# Side-chain edits in a minibinder against proteic killer suppression protein

The target was the proteic killer suppression protein from Chitinophagaceae.

Target sequence: MEIVFKNQELEDIFRTGKETGKPRYGQVIVKAFVKTVIILKRAPNTMLLTKLRSLHFEALKHDLKGYHSVRVNDQYRLVFKVVKKGLKVRIMVETIEIYSLEDYH

Starting binder sequence: EEEVVATLDENGDVSVVRIRAEGKRIIVRYYVADEEALERRKEKAREFEEEASGPENEIEYTVYYATEEKLEELLNQ

The two are predicted to dock like this:
Amino acid sequence: MEIVFKNQELEDIFRTGKETGKPRYGQVIVKAFVKTVIILKRAPNTMLLTKLRSLHFEALKHDLKGYHSVRVNDQYRLVFKVVKKGLKVRIMVETIEIYSLEDYH
Amino acid sequence: EEEVVATLDENGDVSVVRIRAEGKRIIVRYYVADEEALERRKEKAREFEEEASGPENEIEYTVYYATEEKLEELLNQ
Repeated sequence: MEIVFKNQELEDIFRTGKETGKPRYGQVIVKAFVKTVIILKRAPNTMLLTKLRSLHFEALKHDLKGYHSVRVNDQYRLVFKVVKKGLKVRIMVETIEIYSLEDYH
Repeated sequence: EEEVVATLDENGDVSVVRIRAEGKRIIVRYYVADEEALERRKEKAREFEEEASGPENEIEYTVYYATEEKLEELLNQ
């Protein structure tokens, strides 16, 4: 799927594989984040994401209604929108818009 | 149960994806009508398989060449 970053910090981390300046996440989380984005980028559609049980692909509620998340590790989730464009009967193009990497609490 | 979805590749060409889950085993069959795209798609499939496979997911991702007539047949099942 196409990946669009709505978060410049996360885009820079994905492109370089590391944090610039003062570390916020640490290298373990950064590596897990990069791996997760590669999975999203190489997945053909979101239907495949629903089959990856360890990914915990889910729709969010309340103040994040209209967003989805996937698990990065025990502490963090990646928050994104799925933008869908139907072109013809049964042809669906999906874009992942990445917004945040959040601690579960 | 098997899911069949049409999508676009990065060149704007239509591809068909068949997805089936059998317990931990996830079977993905990606069909492209462009022979020049075939090797690029195989490499992307390998990268996905490597990154997404784990104790809970056994991924079998295969890329096939298919004529446009075959793609239409797959969508009309």

All structures and binding changes described here were computed predictions, not experimental observations.

## Trial 1. Position 57

Phenylalanine was put in place of binder Asn57, a strand 4 residue that touched target Leu52 and hydrogen-bonded to target Ser54. As a result, predicted affinity decreased sharply. No reliable complex emerged, suggesting that a bulky ring unable to hydrogen-bond suited this site poorly.

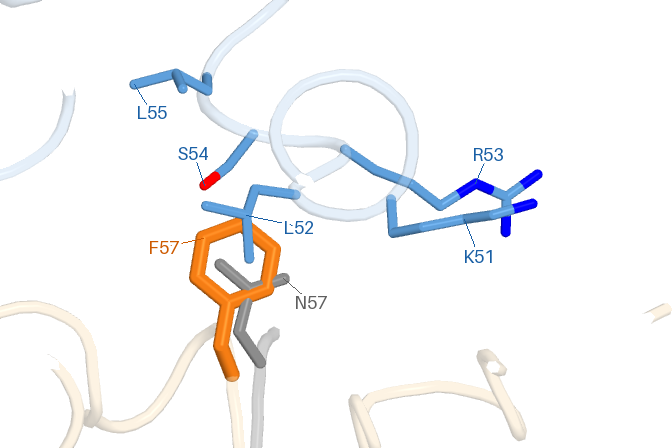
Phenylalanine (orange) in place of Asn57 (gray), with target residues Lys51 to Leu55 (blue). Throughout, dashed lines are the polar contacts of just the one model drawn; the discussion ignores those that don't recur across predictions.

## Trial 2. Positions 52 and 75

Isoleucine was tried in place of binder Ala52, which rested on target Ile39, together with histidine in place of Leu75, whose backbone hydrogen-bonded to target Arg90. Binding dropped, according to the model. The binder could not be placed with confidence; crowding at position 52 was plausible, but neither edit was isolated.

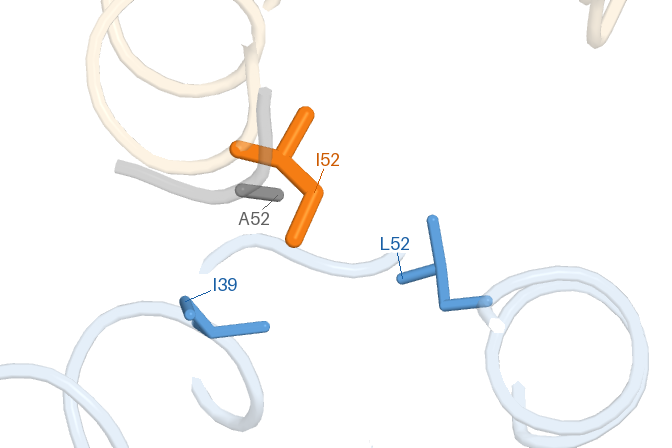
Isoleucine in place of Ala52, with target Ile39 and Leu52.

## Trial 3. Position 41

The next binder carried glutamate in place of Arg41, a helix 1 residue without a stable target contact. It was a stronger predicted hit than the starting design and became the current lead. Glu41 also made no stable contact. Elsewhere, binder Ile59 met target Leu52, binder Asn76 hydrogen-bonded to target Arg90, and binder Tyr30 left target Pro44. The charge reversal may have suited the basic target site from a distance.

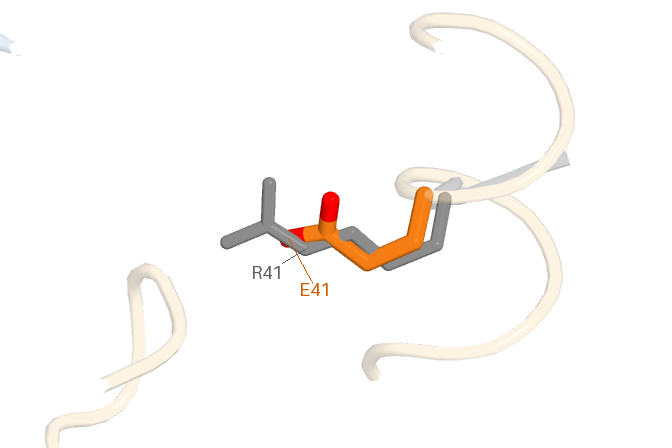
Glutamate in place of Arg41, with no target residue close enough to show.

## Trial 4. Position 57

Aspartate went in place of binder Asn57, which touched target Leu52 and hydrogen-bonded to the target's Ser54 and Arg53 backbone. In short, the prediction was far better, and this design became the current lead. Asp57 kept those contacts, added packing against target Arg53 and bonded to the target Ser54 backbone, although binder Asn76 lost its bond. A charged carboxylate probably accepted hydrogen bonds here better than the similarly sized amide.

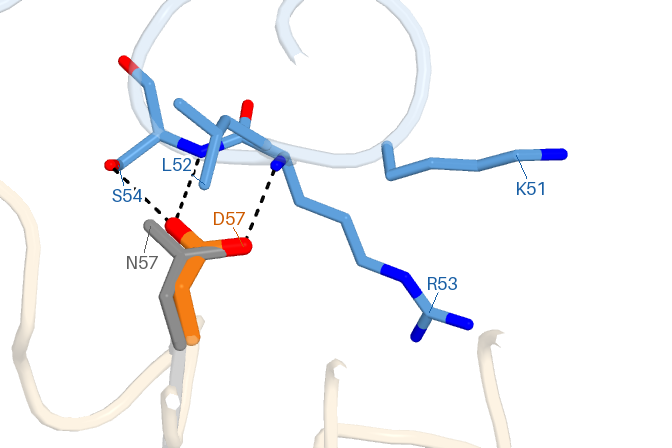
Aspartate in place of Asn57, with target residues Lys51 to Ser54.

## Trial 5. Position 26

Tyrosine was put in place of binder Ile26, which lay against target Lys51 and Leu52 from strand 3. The computed binding verdict was strongly unfavorable. No dependable binding arrangement was found, possibly because the long, polar-tipped ring did not fit a space suited to a compact aliphatic group.

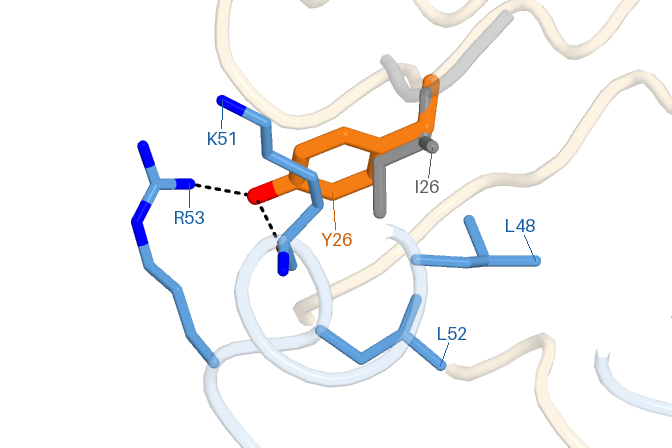
Tyrosine in place of Ile26, with target Leu48, Lys51, Leu52 and Arg53.

## Trial 6. Position 7

This variant had lysine in place of binder Thr7, a strand 1 residue hydrogen-bonded to the target Met92 backbone. Its predicted affinity fell relative to the current lead. Lys7 instead touched target Pro44 and bonded to its backbone, and binder Val17 also met that proline. Added positive charge may have been unwelcome on this basic surface.

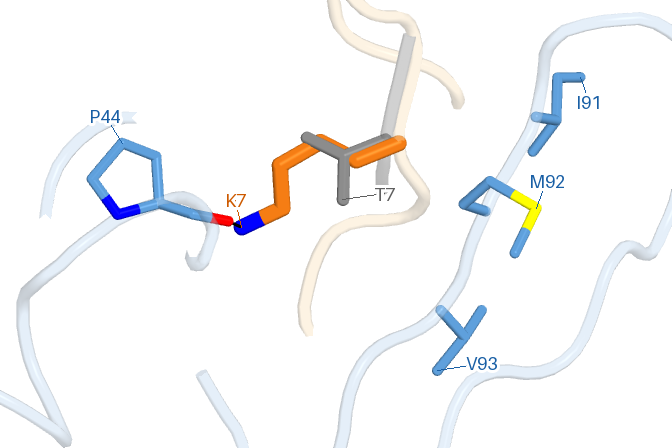
Lysine in place of Thr7, with target Pro44, Ile91, Met92 and Val93.

## Trial 7. Positions 17 and 57

Leucine went in place of binder Val17, which grazed target Pro44 and Asn45, and asparagine in place of Asp57, which engaged target Leu52, Arg53 and Ser54. As a result, modelled affinity decreased greatly. Leu17 packed against target Pro44, but Asn57 lacked the packing with target Arg53 and the bond to the target Ser54 backbone. Given trial 4, losing the aspartate was the likely cause; the leucine's own effect remained unknown.

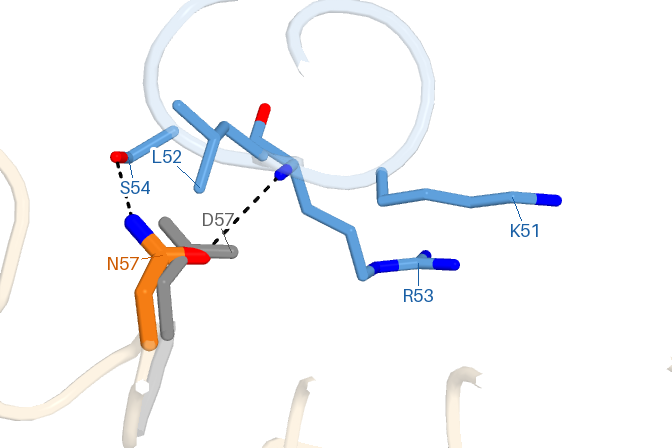
Asparagine in place of Asp57, with target residues Lys51 to Ser54.

## Trial 8. Position 7

Methionine was tried in place of binder Thr7, the hydrogen-bond partner of the target Met92 backbone. Binding held about steady in the model, and the current lead was kept. Met7 lay against target Pro44 and Asn45, binder Val5 reached target Met92, and binder Val14 left target Ile91. New packing may have offset the lost contacts.

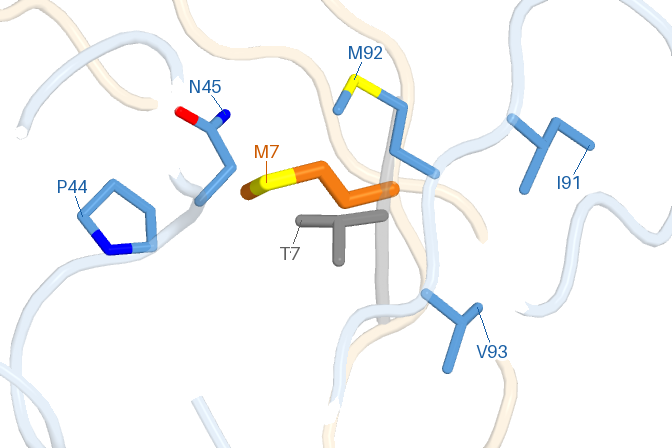
Methionine in place of Thr7, with target Pro44, Asn45 and Met92.

## Trial 9. Position 52

This binder carried glutamate in place of Ala52, which faced target Ile39 from helix 1. It was a much weaker predicted hit than the current lead. Its placement on the target was uncertain, probably because a longer, charged side chain fitted badly in a tight hydrophobic contact.

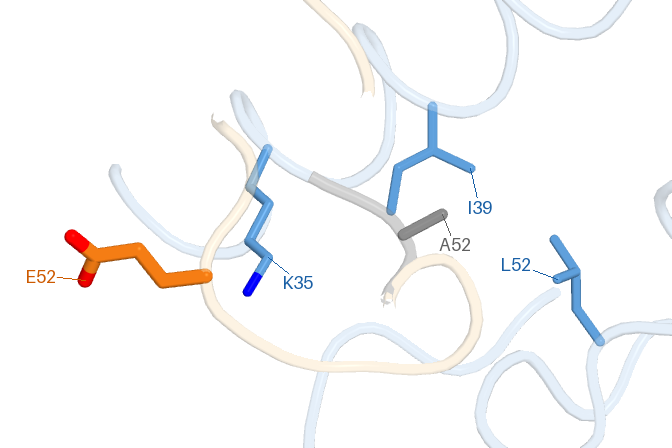
Glutamate in place of Ala52, overlaid on the earlier design's pose, with target Lys35, Ile39 and Leu52.

## Trial 10. Positions 47 and 51

Asparagine went in place of binder Glu47, which formed a salt bridge with target Arg42, and lysine in place of Glu51, which touched target Ile39. In sum, predicted binding was far worse. Asn47 only brushed target Ile38 and Arg42, while Lys51 lay on target Ile38 and Ile39. Both the lost salt bridge and the added positive charge could have contributed.

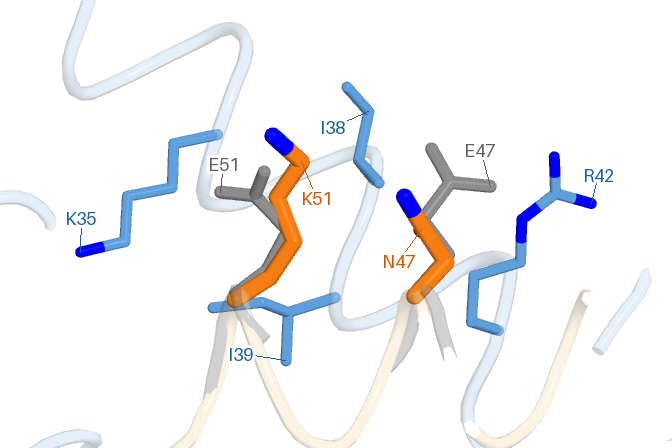
Asparagine in place of Glu47 and lysine in place of Glu51, with target Lys35, Ile38, Ile39 and Arg42.

## Trial 11. Position 52

Glutamine was put in place of binder Ala52, the neighbor of target Ile39. The modelled verdict was heavily unfavorable. Gln52 touched target Ile39 and Leu52 and hydrogen-bonded to target Ser54, but binder Phe48 lost target Leu52 and binder Lys44 lost target Arg42. Every design with a larger residue here had fared worse, suggesting that bulk disturbed the helix's fit even without a charge.

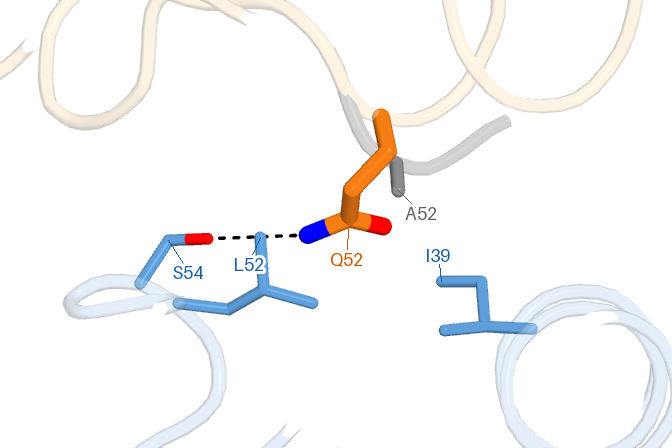
Glutamine in place of Ala52, with target Ile39, Leu52 and Ser54.

## Trial 12. Position 7

This variant had tyrosine in place of binder Thr7, which bonded to the target Met92 backbone. Its expected affinity fell far below that of the current lead. Tyr7 touched target Met92 and hydrogen-bonded to target Asn45 and Glu94, while binder Glu47 lost packing with target Arg42. The new contacts did not explain the decline; perhaps a rigid ring was harder to accommodate than flexible methionine.

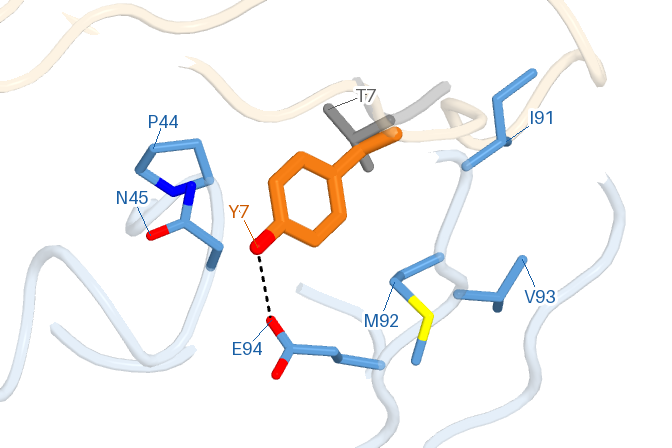
Tyrosine in place of Thr7, with target Asn45, Met92 and Glu94.

## Trial 13. Position 19

Arginine went in place of binder Ile19, a strand 2 residue nestled against target Met47, Leu48 and Lys51. With this edit, computed affinity decreased steeply. No trustworthy complex was obtained, plausibly because a positive charge had entered a hydrophobic patch beside a target lysine.

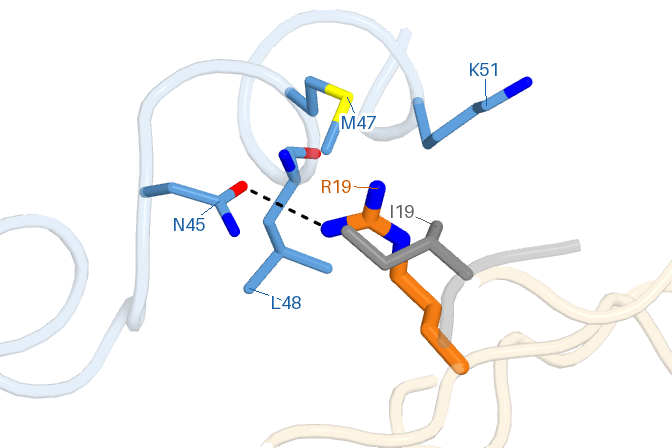
Arginine in place of Ile19, with target Met47, Leu48 and Lys51.

## Trial 14. Positions 28 and 61

Phenylalanine was tried in place of binder Val28, which contacted target Leu48, along with methionine in place of Tyr61, which skimmed target Pro44 and Leu48. Binding dropped sharply, according to the model. No well-defined complex formed. The phenylalanine may have overfilled its space, but the two edits' effects could not be separated.

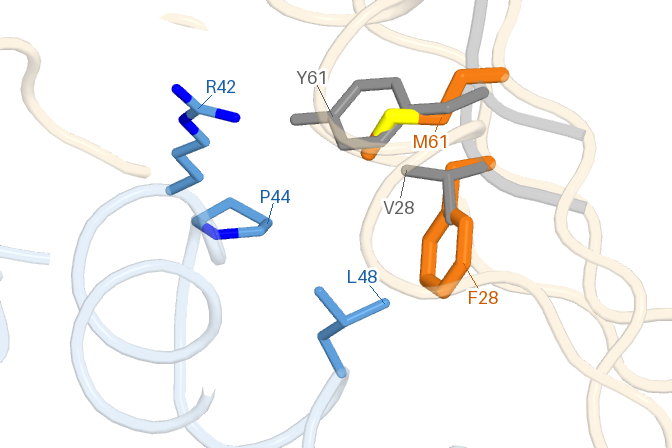
Phenylalanine in place of Val28 and methionine in place of Tyr61, with target Arg42, Pro44 and Leu48.

## Trial 15. Position 61

This binder carried lysine in place of Tyr61, a strand 4 residue in marginal contact with target Pro44 and Leu48. It was predicted to be a far weaker hit than the current lead. Lys61 scarcely reached target Arg42, and binder Ile19, Glu47 and Phe48 lost packing with target Met47, Arg42 and Leu52, respectively. The tyrosine may have supported the surrounding interface despite its slight direct contact.

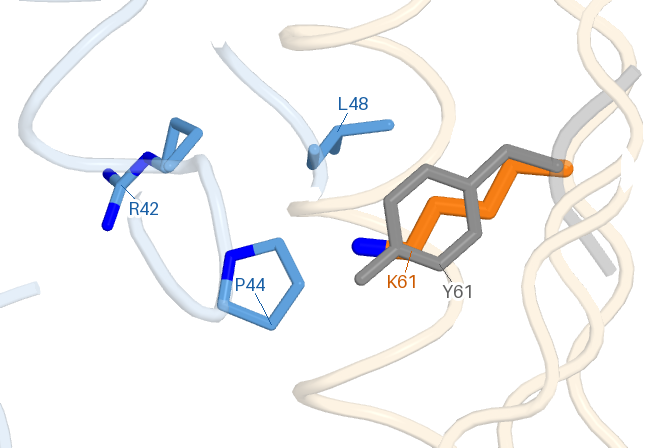
Lysine in place of Tyr61, with target Arg42, Pro44 and Leu48.

## Trial 16. Position 6

Glutamate went in place of binder Ala6, which touched target Ile91 and paired backbone to backbone with target Met92. In a word, the predicted effect was neutral, and the edit was not retained. Binder Glu6 and Glu72 formed salt bridges with target Arg90, but binder Thr7 lost its bond to target Met92 and binder Val14 left target Ile91. Gains and losses apparently cancelled.

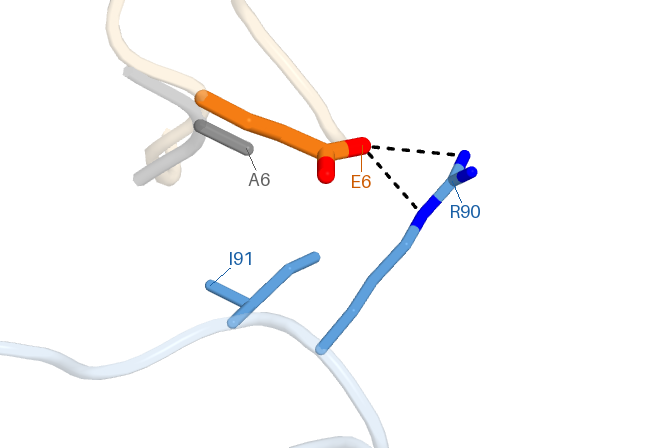
Glutamate in place of Ala6, with target Arg90 and Ile91.

## Trial 17. Positions 1 and 34

Glutamine was put in place of binder Glu1 and asparagine in place of Asp34, both loop residues without lasting target contacts. The computed verdict was favorable, and this design became the current lead. Neither new residue engaged the target steadily, so contacts did not explain the gain, and neither edit could be credited alone.

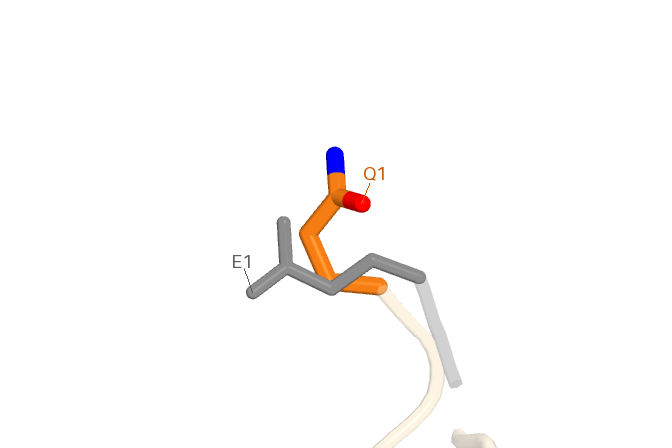
Glutamine in place of Glu1, with no target residue close enough to show.

## Trial 18. Position 19

This variant had tyrosine in place of binder Ile19, which contacted target Met47, Leu48 and Lys51. Its predicted affinity fell steeply relative to the current lead. Tyr19 kept target Met47 and Leu48 but lost Lys51. Together with the arginine result, this suggested a need for a compact nonpolar side chain.

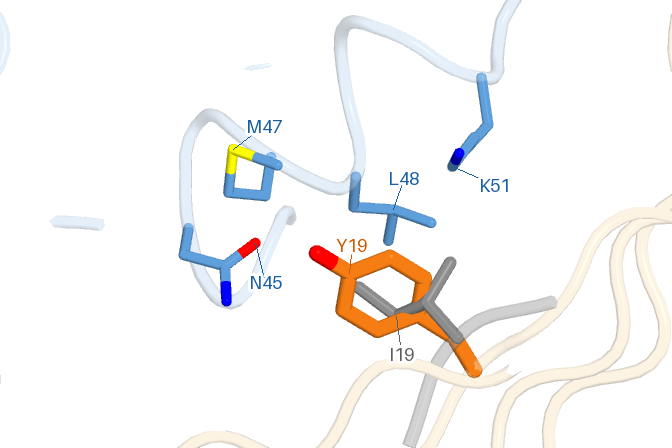
Tyrosine in place of Ile19, with target Met47, Leu48 and Lys51.

## Trial 19. Positions 17 and 47

Threonine went in place of binder Val17, which lightly touched target Pro44 and Asn45, and aspartate in place of Glu47, the salt-bridge partner of target Arg42. As a result, predicted affinity decreased. Thr17 hydrogen-bonded to target Asn45 and Asp47 kept the bridge, while binder Leu8 gained a bond to the target Met92 backbone and binder Thr7 lost one. Either the added polarity or the shorter acid might have been responsible.

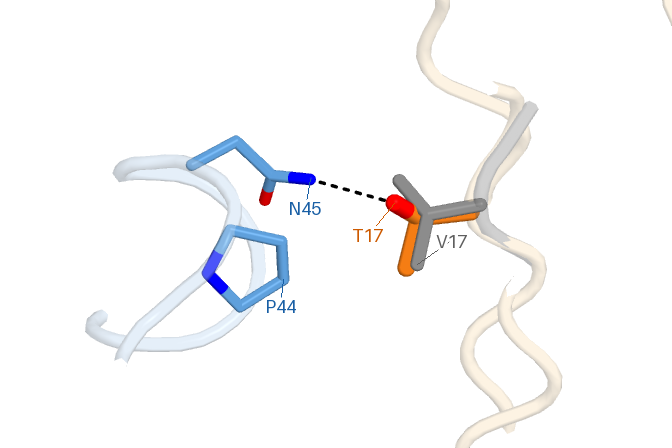
Threonine in place of Val17, with target Pro44 and Asn45.

## Final design and target preferences

The best design came from trial 17 and carried Gln1, Asn34, Glu41 and Asp57. Its predicted binding was far better than that of the starting design.

Final binder sequence: QEEVVATLDENGDVSVVRIRAEGKRIIVRYYVANEEALEREKEKAREFEEEASGPEDEIEYTVYYATEEKLEELLNQ

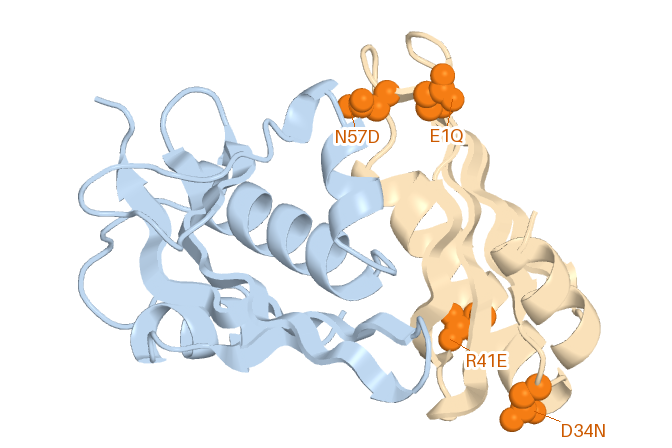
The final complex, with the target pale blue, the binder pale orange and the changed side chains as orange spheres.

The predictions favored a closely fitted hydrophobic center. Compact aliphatic side chains at binder Ile19, Ile26, Val28 and Ile59 covered target Met47, Leu48, Lys51 and Leu52, while the binder's aromatic Phe48 and small Ala52 met target Ile39. Binder Ala6, Thr7 and Leu8 ran along the target strand from Ile91 to Val93.

Around this center, the predictions favored aspartate at binder position 57, hydrogen-bonded to target Arg53 and Ser54, which gave the largest gain. They also favored keeping binder Glu47 opposite target Arg42, although that position was only edited alongside others. Away from the interface, they preferred binder Glu41 and the pair Gln1 and Asn34.

On the binder, the predictions argued against enlarging Ala52, placing aromatic rings at positions 7, 19, 26 or 57, and introducing positive charge at positions 7, 19 or 61. They generally favored preserving the existing fit over adding contacts with larger side chains.